Target, a DUF7884 domain-containing protein from Bacteria candidate phyla: MGISAQRAVPILRRLFGHLPSGVAFRLWDGAPVTLGAGAPACTVVLHRPETFSRLVRDPSPLNFAEAYVEGDIDIEGDLFAAMRLANSIEDLRVSFVDRVRILLALVRG

Starting binder, a nanobody (VHH): DVQLQASGGGSVQAGGSLRLSCVASQNISSMKSLGWYRQVPGSQRERVALILAGFPFYAGSVEGRFTISRDNAKNSIYLQMNNLKPEDSAVYYCRARGRGDYWGQGTQVTVSS

Predicted starting complex, target first:
Amino acid sequence: MGISAQRAVPILRRLFGHLPSGVAFRLWDGAPVTLGAGAPACTVVLHRPETFSRLVRDPSPLNFAEAYVEGDIDIEGDLFAAMRLANSIEDLRVSFVDRVRILLALVRG
Amino acid sequence: DVQLQASGGGSVQAGGSLRLSCVASQNISSMKSLGWYRQVPGSQRERVALILAGFPFYAGSVEGRFTISRDNAKNSIYLQMNNLKPEDSAVYYCRARGRGDYWGQGTQVTVSS
């Protein structure tokens, strides 16, 4: 059993909530999440909680791109916008406390 | 179905450069992704670089030093490796993925200090 979609929302908000461009997610329970300041150009579809856990544990542009290639995520809408966002992922500001909270949330799944 | 032939490996001192080439037996312009991976004996194969939707992606350990590129006219994928370090020593494999998943046979890169 992986992390529940409800528990994933606050993690996504911490990671992506401060971006100037918008991004949408659709989680494995079908729940939509829209983050960032602008209208989303794409929706990132996360099919399984295990994929979410892996990507947030090691958030890198390469890991995101390969998840798409392997079919672990899907992209609806502007694929170029999604890949630009992936390339900016190392610019995310994540505090030490937030990293600890994320790791603790992932322990169960 | 698609054959990938990797070449360009060799021995070089730390700080040196190598350019890996991978030639495909068929047109690669329609492939979903093109990439380079590497493996040290006894370890899992790790991702080095990918091209997807025209964007290059790199492992953090090689970013700024390695450049992945493609030449559709020559059905080729390249990896320019600059400022090589001993930890870059590995067998390097090219990969092309679309409807199928194709791997090259590997080319050895050895970086001595």
């Amino acid at each position: 059993m992986g992390i529940s979609a409800q528990r994933a929302v606050p993690i996504l908000r911490r990671l992506f909530g401060h971006l100037p461009s918008g991004v949408a997610f659709r989680l494995w329970d079908g729940a939509p999440v829209t983050l960032g300041a602008g209208a989303p150009a794409c929706t990132v579809v996360l099919h399984r909680p295990e994929t979410f856990s892996r990507l947030v544990r090691d958030p890198s542009p390469l890991n995101f791109a390969e998840a798409y290639v392997e079919g672990d995520i899907d992209i609806e809408g502007d694929l170029f916008a999604a890949m630009r966002l992936a390339n900016s992922i190392e610019d995310l500001r994540v505090s030490f406390v937030d990293r600890v909270r994320i790791l603790l949330a992932l322990v169960r799944g | 179905d698609v054959q990938l032939q990797a070449s360009g490996g060799g021995s070089v001192q730390a700080g040196g450069s190598l350019r890996l080439s991978c030639v495909a037996s068929q047109n690669i312009s329609s492939m979903k992704s093109l990439g380079w991976y590497r493996q040290v004996p006894g370890s899992q194969r790790e991702r080095v670089a990918l091209i997807l939707a025209g964007f290059p992606f790199y492992a953090g350990s090689v970013e700024g030093r390695f450049t992945i590129s493609r030449d559709n006219a020559k059905n080729s994928i390249y990896l320019q490796m600059n400022n090589l370090k001993p930890e870059d020593s590995a067998v390097y494999y090219c990969r092309a993925r679309g409807r199928g998943d194709y791997w090259g046979q590997g080319t050895q890169v050895t970086v001595s200090s």

The site is mostly helical. Target residues Pro61, Leu62, Ala65, Tyr68, Val69, Leu79, Phe80 and Met83 form a largely hydrophobic surface, accompanied by acidic Glu66 and Glu70, basic Arg84 and polar Asn87. Numbering runs sequentially along each chain, without an antibody scheme. All structures and binding outcomes here are predictions, with no experimental measurements behind them.

## Trial 1

Binder Leu50, in CDR2, touches target Leu62, Ala65 and Glu66, while binder Phe57 lies against Pro61, Leu62, Ala65, Met83 and Asn87. What does L50M with F57K do to binding?

Prediction: It weakens binding greatly, and no reliable complex emerges. Burying a charge in place of a ring is the likely cost, though the changes are not separated.

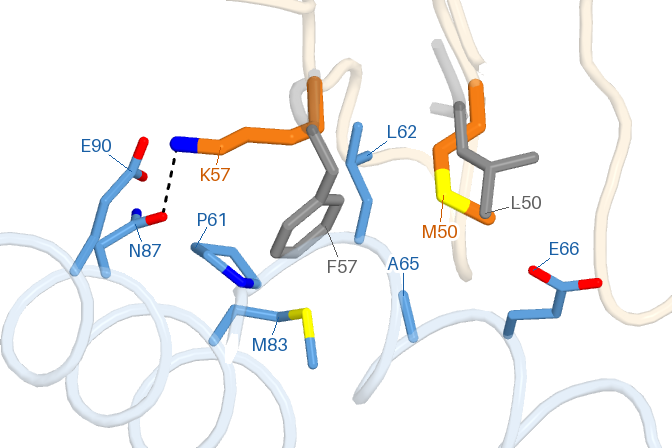
F57K and L50M near target Leu62, Ala65 and Met83, with old side chains gray, new ones orange and target residues blue. Each close-up shows one of several predicted models, with close polar atoms joined by dashes; the text goes by what most predictions agree on, which may be fewer bonds.

## Trial 2

Binder Phe55, in CDR2, rests on target Phe80, Met83 and Arg84. How would F55P change the binder's engagement with the target?

Prediction: It weakens engagement, leaving the binder's placement uncertain. Proline removes the aromatic surface and may also distort the loop.

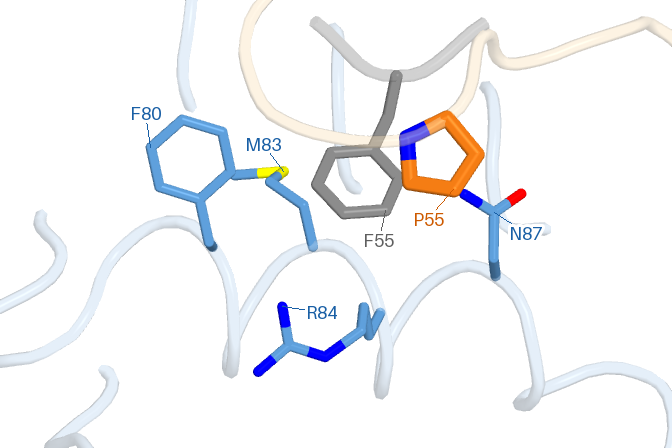
F55P beside target Phe80, Met83 and Arg84.

## Trial 3

Binder Phe57 covers the target patch around Pro61 and Met83, whereas binder Ala59 only grazes Leu62. Is complex formation favoured or disfavoured by F57K with A59F?

Prediction: Strongly disfavoured, with no dependable bound structure. A new ring at 59 apparently cannot replace the one lost at 57.

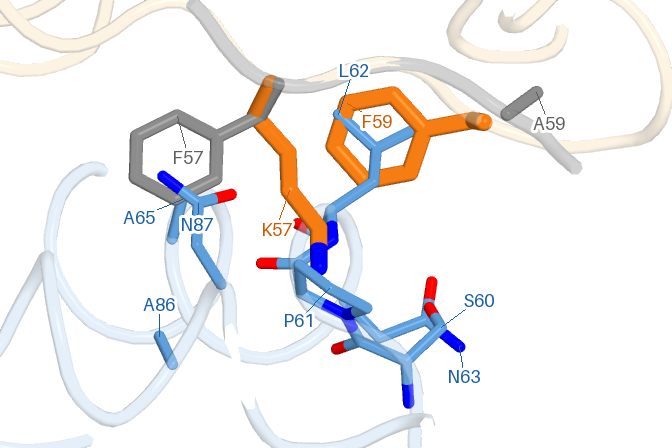
F57K and A59F laid onto the parent's pose, near target Pro61, Leu62 and Ala65.

## Trial 4

Binder Ser33, in CDR1, touches target Val69, and binder Phe55 meets Phe80, Met83 and Arg84. If you tried S33T with F55G, what outcome for binding would you anticipate?

Prediction: A large decline, without a convincing complex. Glycine probably sacrifices packing and loosens the loop, although threonine may contribute.

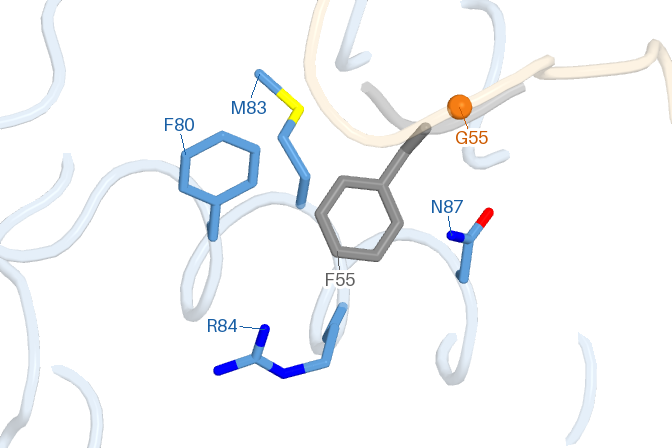
F55G beside target Phe80, Met83 and Arg84.

## Trial 5

Binder Pro56 brushes target Asn87, while binder Arg97, in CDR3, contacts Val69 and forms a salt bridge with Glu70. How does the P56T, R97K variant stack up against the parent sequence on binding?

Prediction: Ahead of it, so this becomes the parent sequence. Thr56 still only brushes Asn87, and Lys97 keeps Val69 but loses the salt bridge. These contacts do not explain the gain.

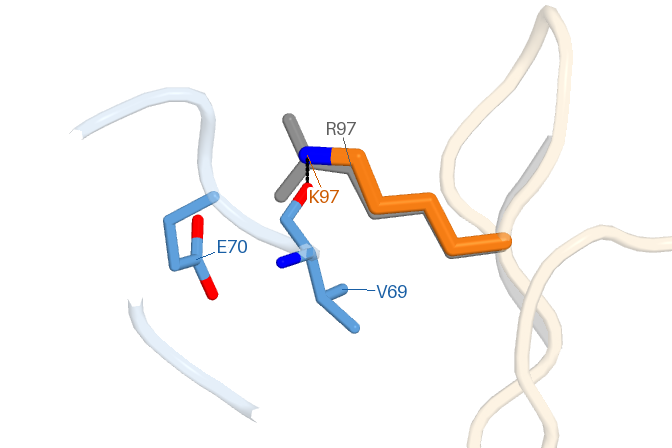
R97K beside target Val69 and Glu70.

## Trial 6

Binder Ser33 sits against target Val69. What does S33A do to binding?

Prediction: Nothing notable; binding holds steady, and the parent sequence keeps serine. Ala33 also touches Val69, suggesting that the hydroxyl is dispensable.

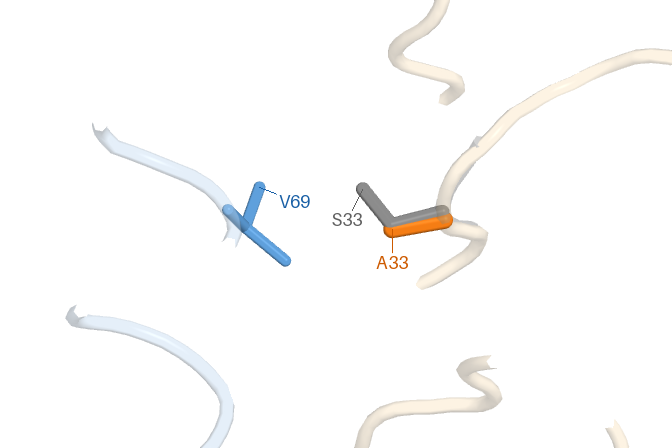
S33A beside target Val69.

## Trial 7

In CDR2, binder Ala53 touches target Leu79, and binder Phe55 covers Phe80, Met83 and Arg84. How would A53G with F55R change engagement?

Prediction: It weakens engagement. Gly53 scarcely reaches Phe80, while Arg55 retains Phe80 but loses Met83 and approaches Arg84. Reduced packing and repulsion between the arginines are both plausible causes.

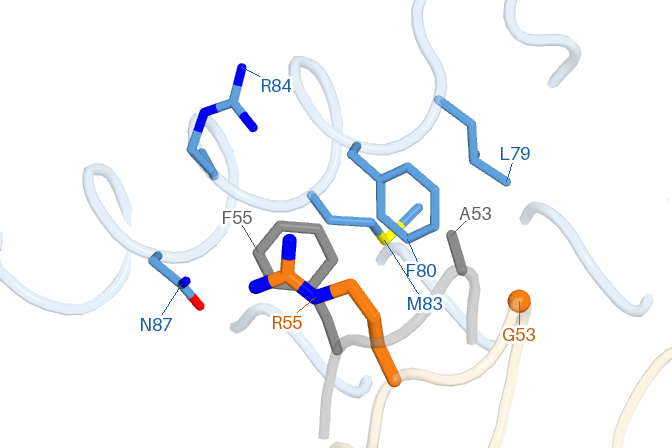
F55R and A53G near target Leu79, Phe80 and Arg84.

## Trial 8

Binder Leu50 meets target Leu62, Ala65 and Glu66, and binder Ala53 meets Leu79. Is complex formation favoured or disfavoured by L50Y with A53I?

Prediction: Disfavoured. Tyr50 keeps the same partners and Ile53 adds Phe80 and Met83, but target Glu66 loses its packing with binder Tyr37 and its salt bridge with binder Arg95. The added bulk may displace neighbouring interactions.

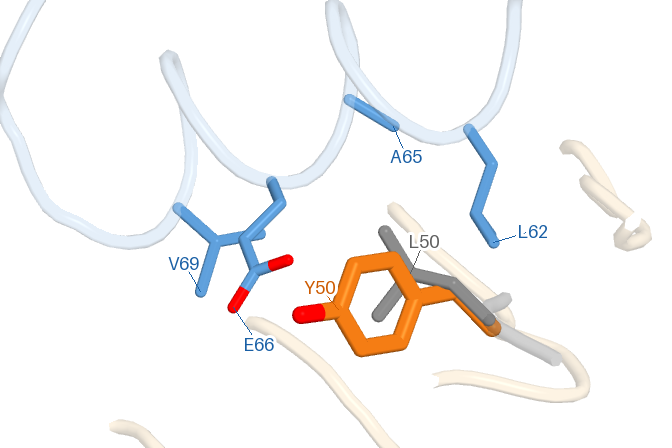
L50Y near target Leu62, Ala65 and Glu66.

## Trial 9

Binder Ser33 contacts target Val69, and binder Ala59 lies just within reach of Leu62. What outcome for binding would you anticipate from S33L with A59M?

Prediction: A steep decline, with no trustworthy placement of the binder. Leucine may crowd the space beside Val69, though methionine's part is unknown.

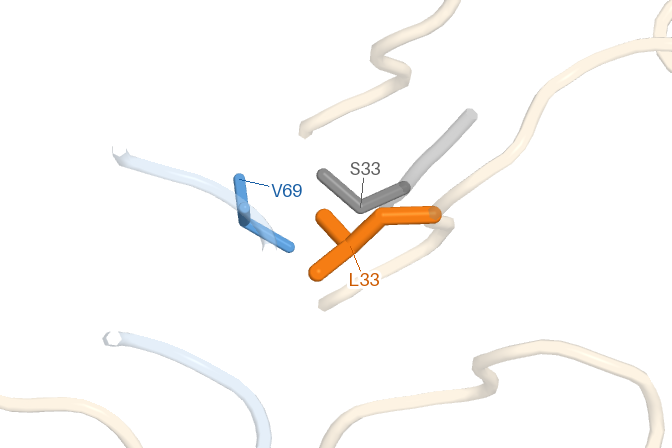
S33L beside target Val69.

## Trial 10

Binder Leu50 touches target Leu62, Ala65 and Glu66, and its CDR2 neighbour Leu52 spans Ala65, Tyr68, Val69 and Met83. How does the L50Y, L52A variant compare with the parent sequence on binding?

Prediction: Far behind it. Tyr50 holds only Leu62, and Ala52 merely skims Ala65 and Val69. Binder Phe55 gains Pro61, but framework Tyr37 and Arg47 lose their hydrogen bonds to target Glu66 and Asn63, respectively. Alanine probably leaves a gap that the nearby tyrosine cannot fill.

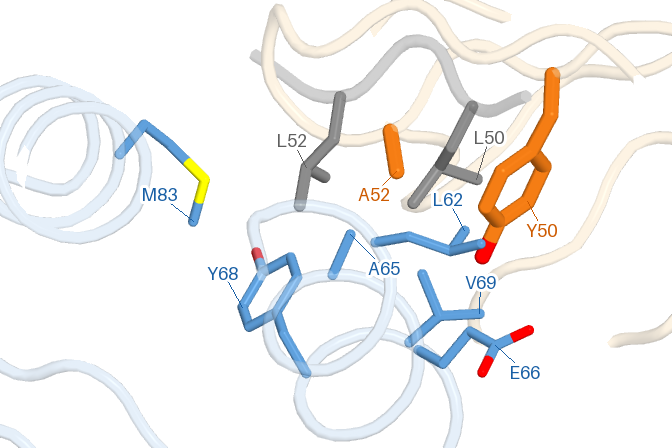
L50Y and L52A near target Leu62, Ala65, Tyr68 and Val69.

## Trial 11

Binder Phe57 nestles among target Pro61, Leu62, Ala65, Met83 and Asn87, while binder Tyr58 grazes Leu62. What does F57T with Y58M do to binding?

Prediction: It weakens binding sharply, and no reliable complex is found. Threonine is uncharged, so losing the ring may be costly even without a buried lysine, although Y58M could also matter.

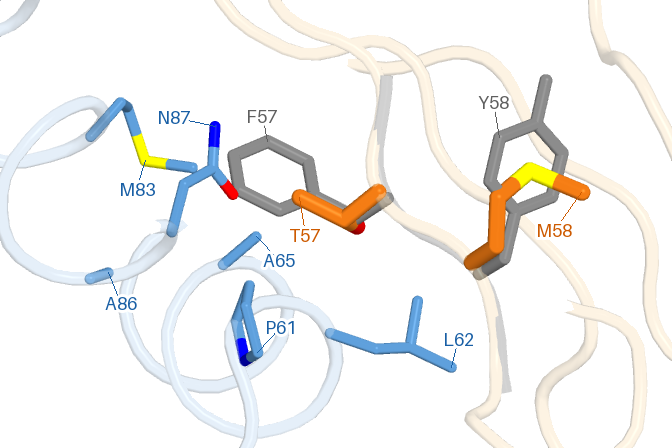
F57T and Y58M near target Pro61, Leu62 and Met83.

## Trial 12

Binder Leu52 contacts target Ala65, Tyr68, Val69 and Met83. How would L52V change engagement?

Prediction: It strengthens engagement, and Val52 joins the parent sequence. Valine keeps Tyr68 and Met83, while target Glu66 loses its interactions with binder Tyr37 and Arg95. The shorter, branched side chain may fit better, but the contacts alone do not account for the gain.

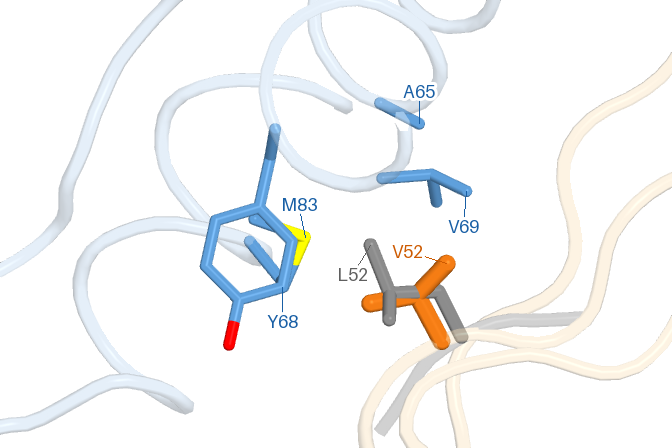
L52V among target Ala65, Tyr68, Val69 and Met83.

## Trial 13

Binder Lys32, in CDR1, lies against target Tyr68 and Val69 and hydrogen-bonds to the Tyr68 backbone. Binder Ser33 touches Val69. Is complex formation favoured or disfavoured by K32L with S33A?

Prediction: Favoured, and both changes enter the parent sequence. Leu32 reaches Leu79 and Phe80, and Ala33 meets Tyr68. Elsewhere, binder Val52 gains Ala65 and Leu79, Leu50 trades Leu62 for Val69, and Arg47 loses its Asn63 hydrogen bond and Glu66 packing. Since S33A alone is neutral in an earlier parent, leucine's hydrophobic contacts are a plausible cause, though the pair may act together.

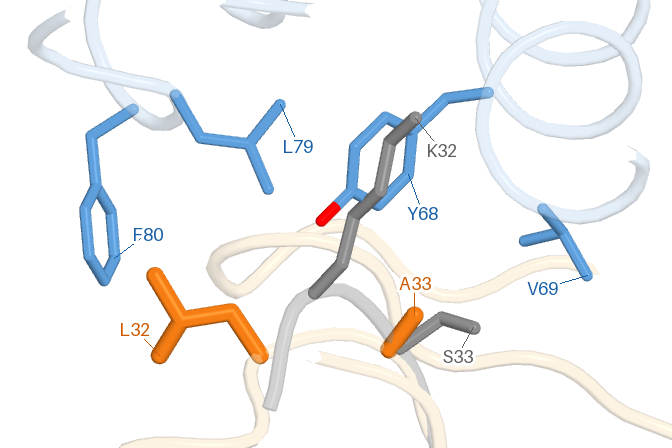
K32L and S33A near target Tyr68, Leu79 and Phe80, with the old binder laid onto the new pose.

## Trial 14

Binder Phe57 rests on target Pro61, Leu62, Ala65 and Met83, and binder Lys97 on Val69. If you tried F57W with K97T, what would you anticipate for binding?

Prediction: A large decline, leaving the bound arrangement unresolved. Tryptophan may be too large for this patch, or threonine may suit CDR3 poorly.

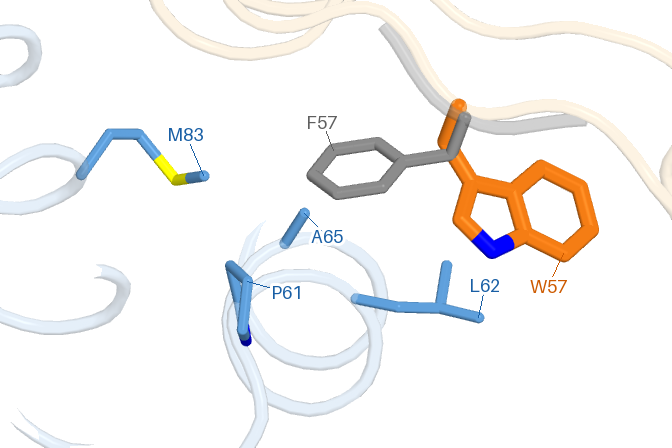
F57W laid onto the parent's pose, near target Pro61, Leu62, Ala65 and Met83.

## Trial 15

Binder Val52 now touches target Ala65, Leu79 and Met83, and binder Phe55 touches Met83, Arg84 and Asn87. How does the V52L, F55N variant stack up against the parent sequence on binding?

Prediction: Behind it. Leu52 exchanges Leu79 for Tyr68, which binder Ala33 no longer touches. Asn55 keeps Met83 and hydrogen-bonds to Asn87, apparently without making up for the altered packing.

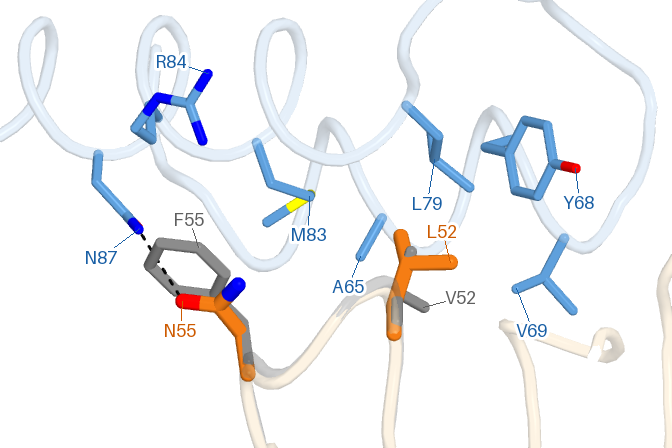
V52L and F55N near target Tyr68, Leu79, Met83 and Asn87.

## Trial 16

Binder Val52 sits among target Ala65, Leu79 and Met83. What does V52L alone do to binding?

Prediction: It weakens binding greatly. Leucine again takes Tyr68 in place of Leu79, suggesting that valine fits this space better. The drop exceeds that in trial 15, so Asn55 may soften it there.

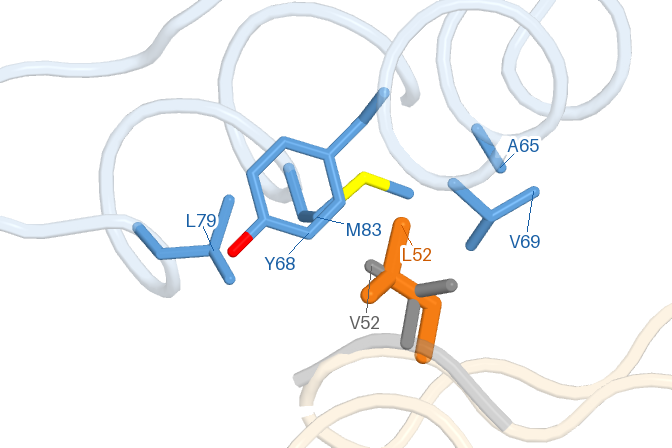
V52L among target Ala65, Tyr68, Leu79 and Met83.

## Trial 17

Binder Ala33 contacts target Tyr68, and binder Lys97 contacts Val69. How would A33Y with K97I change engagement?

Prediction: It weakens engagement severely, and no credible complex results. Tyrosine probably overfills position 33, though losing lysine's charge near the target's glutamates may also count.

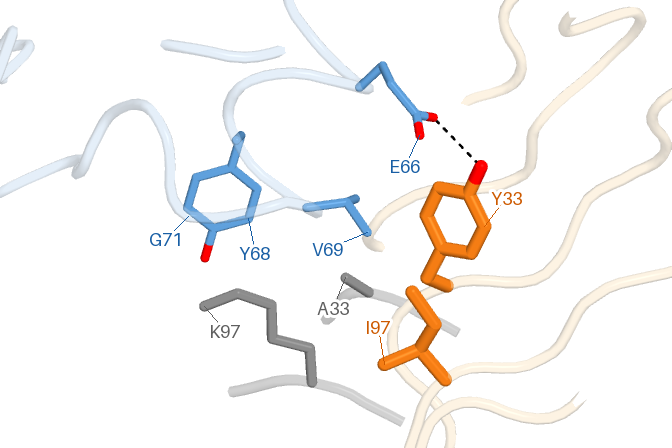
A33Y and K97I near target Glu66, Tyr68 and Val69.

## What the target favours

The best design carries K32L, S33A, L52V, P56T and R97K: DVQLQASGGGSVQAGGSLRLSCVASQNISSMLALGWYRQVPGSQRERVALIVAGFTFYAGSVEGRFTISRDNAKNSIYLQMNNLKPEDSAVYYCRAKGRGDYWGQGTQVTVSS

It is predicted to bind far better than the starting nanobody, with moderate confidence in its modelled interface.

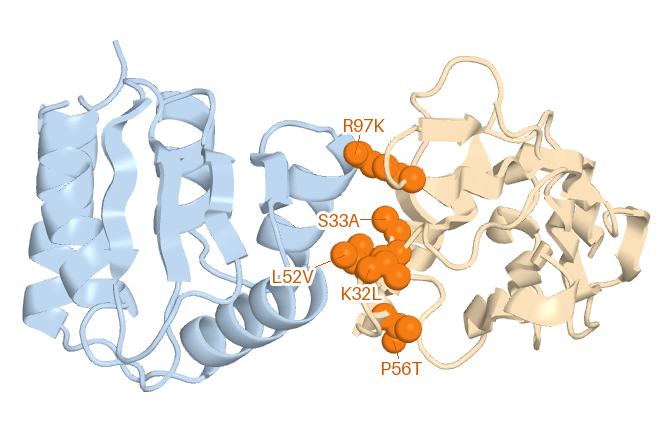
The final complex, with the target pale blue, the binder pale orange and side chains that differ from the start as orange spheres.

The predictions favour closely fitted hydrophobic side chains, chiefly in CDR2. Binder Phe57 covers target Pro61, Leu62, Ala65 and Met83, and Phe55 covers Met83, Arg84 and Asn87. Every variant replacing either ring falls behind its parent, although position 57 is never changed alone. The clearest preference is valine over leucine at 52, tested in both directions. Binder Leu50 and Ala53 complete this surface.

In CDR1, the favoured pairing is leucine at 32, facing target Leu79 and Phe80, with a small residue at 33. Binder Arg47 and Arg95 form modelled salt bridges with target Glu66 and Glu70, respectively, while Lys97 rests on Val69. Individual polar contacts seem negotiable, since each predicted improvement gives up some.

The predictions argue against positive charge at binder positions 55 and 57, proline or glycine at 55, bulk at 33, tyrosine at 50, alanine at 52, and threonine or isoleucine at 97. Most of these cautions come from paired changes and remain tentative for any single residue.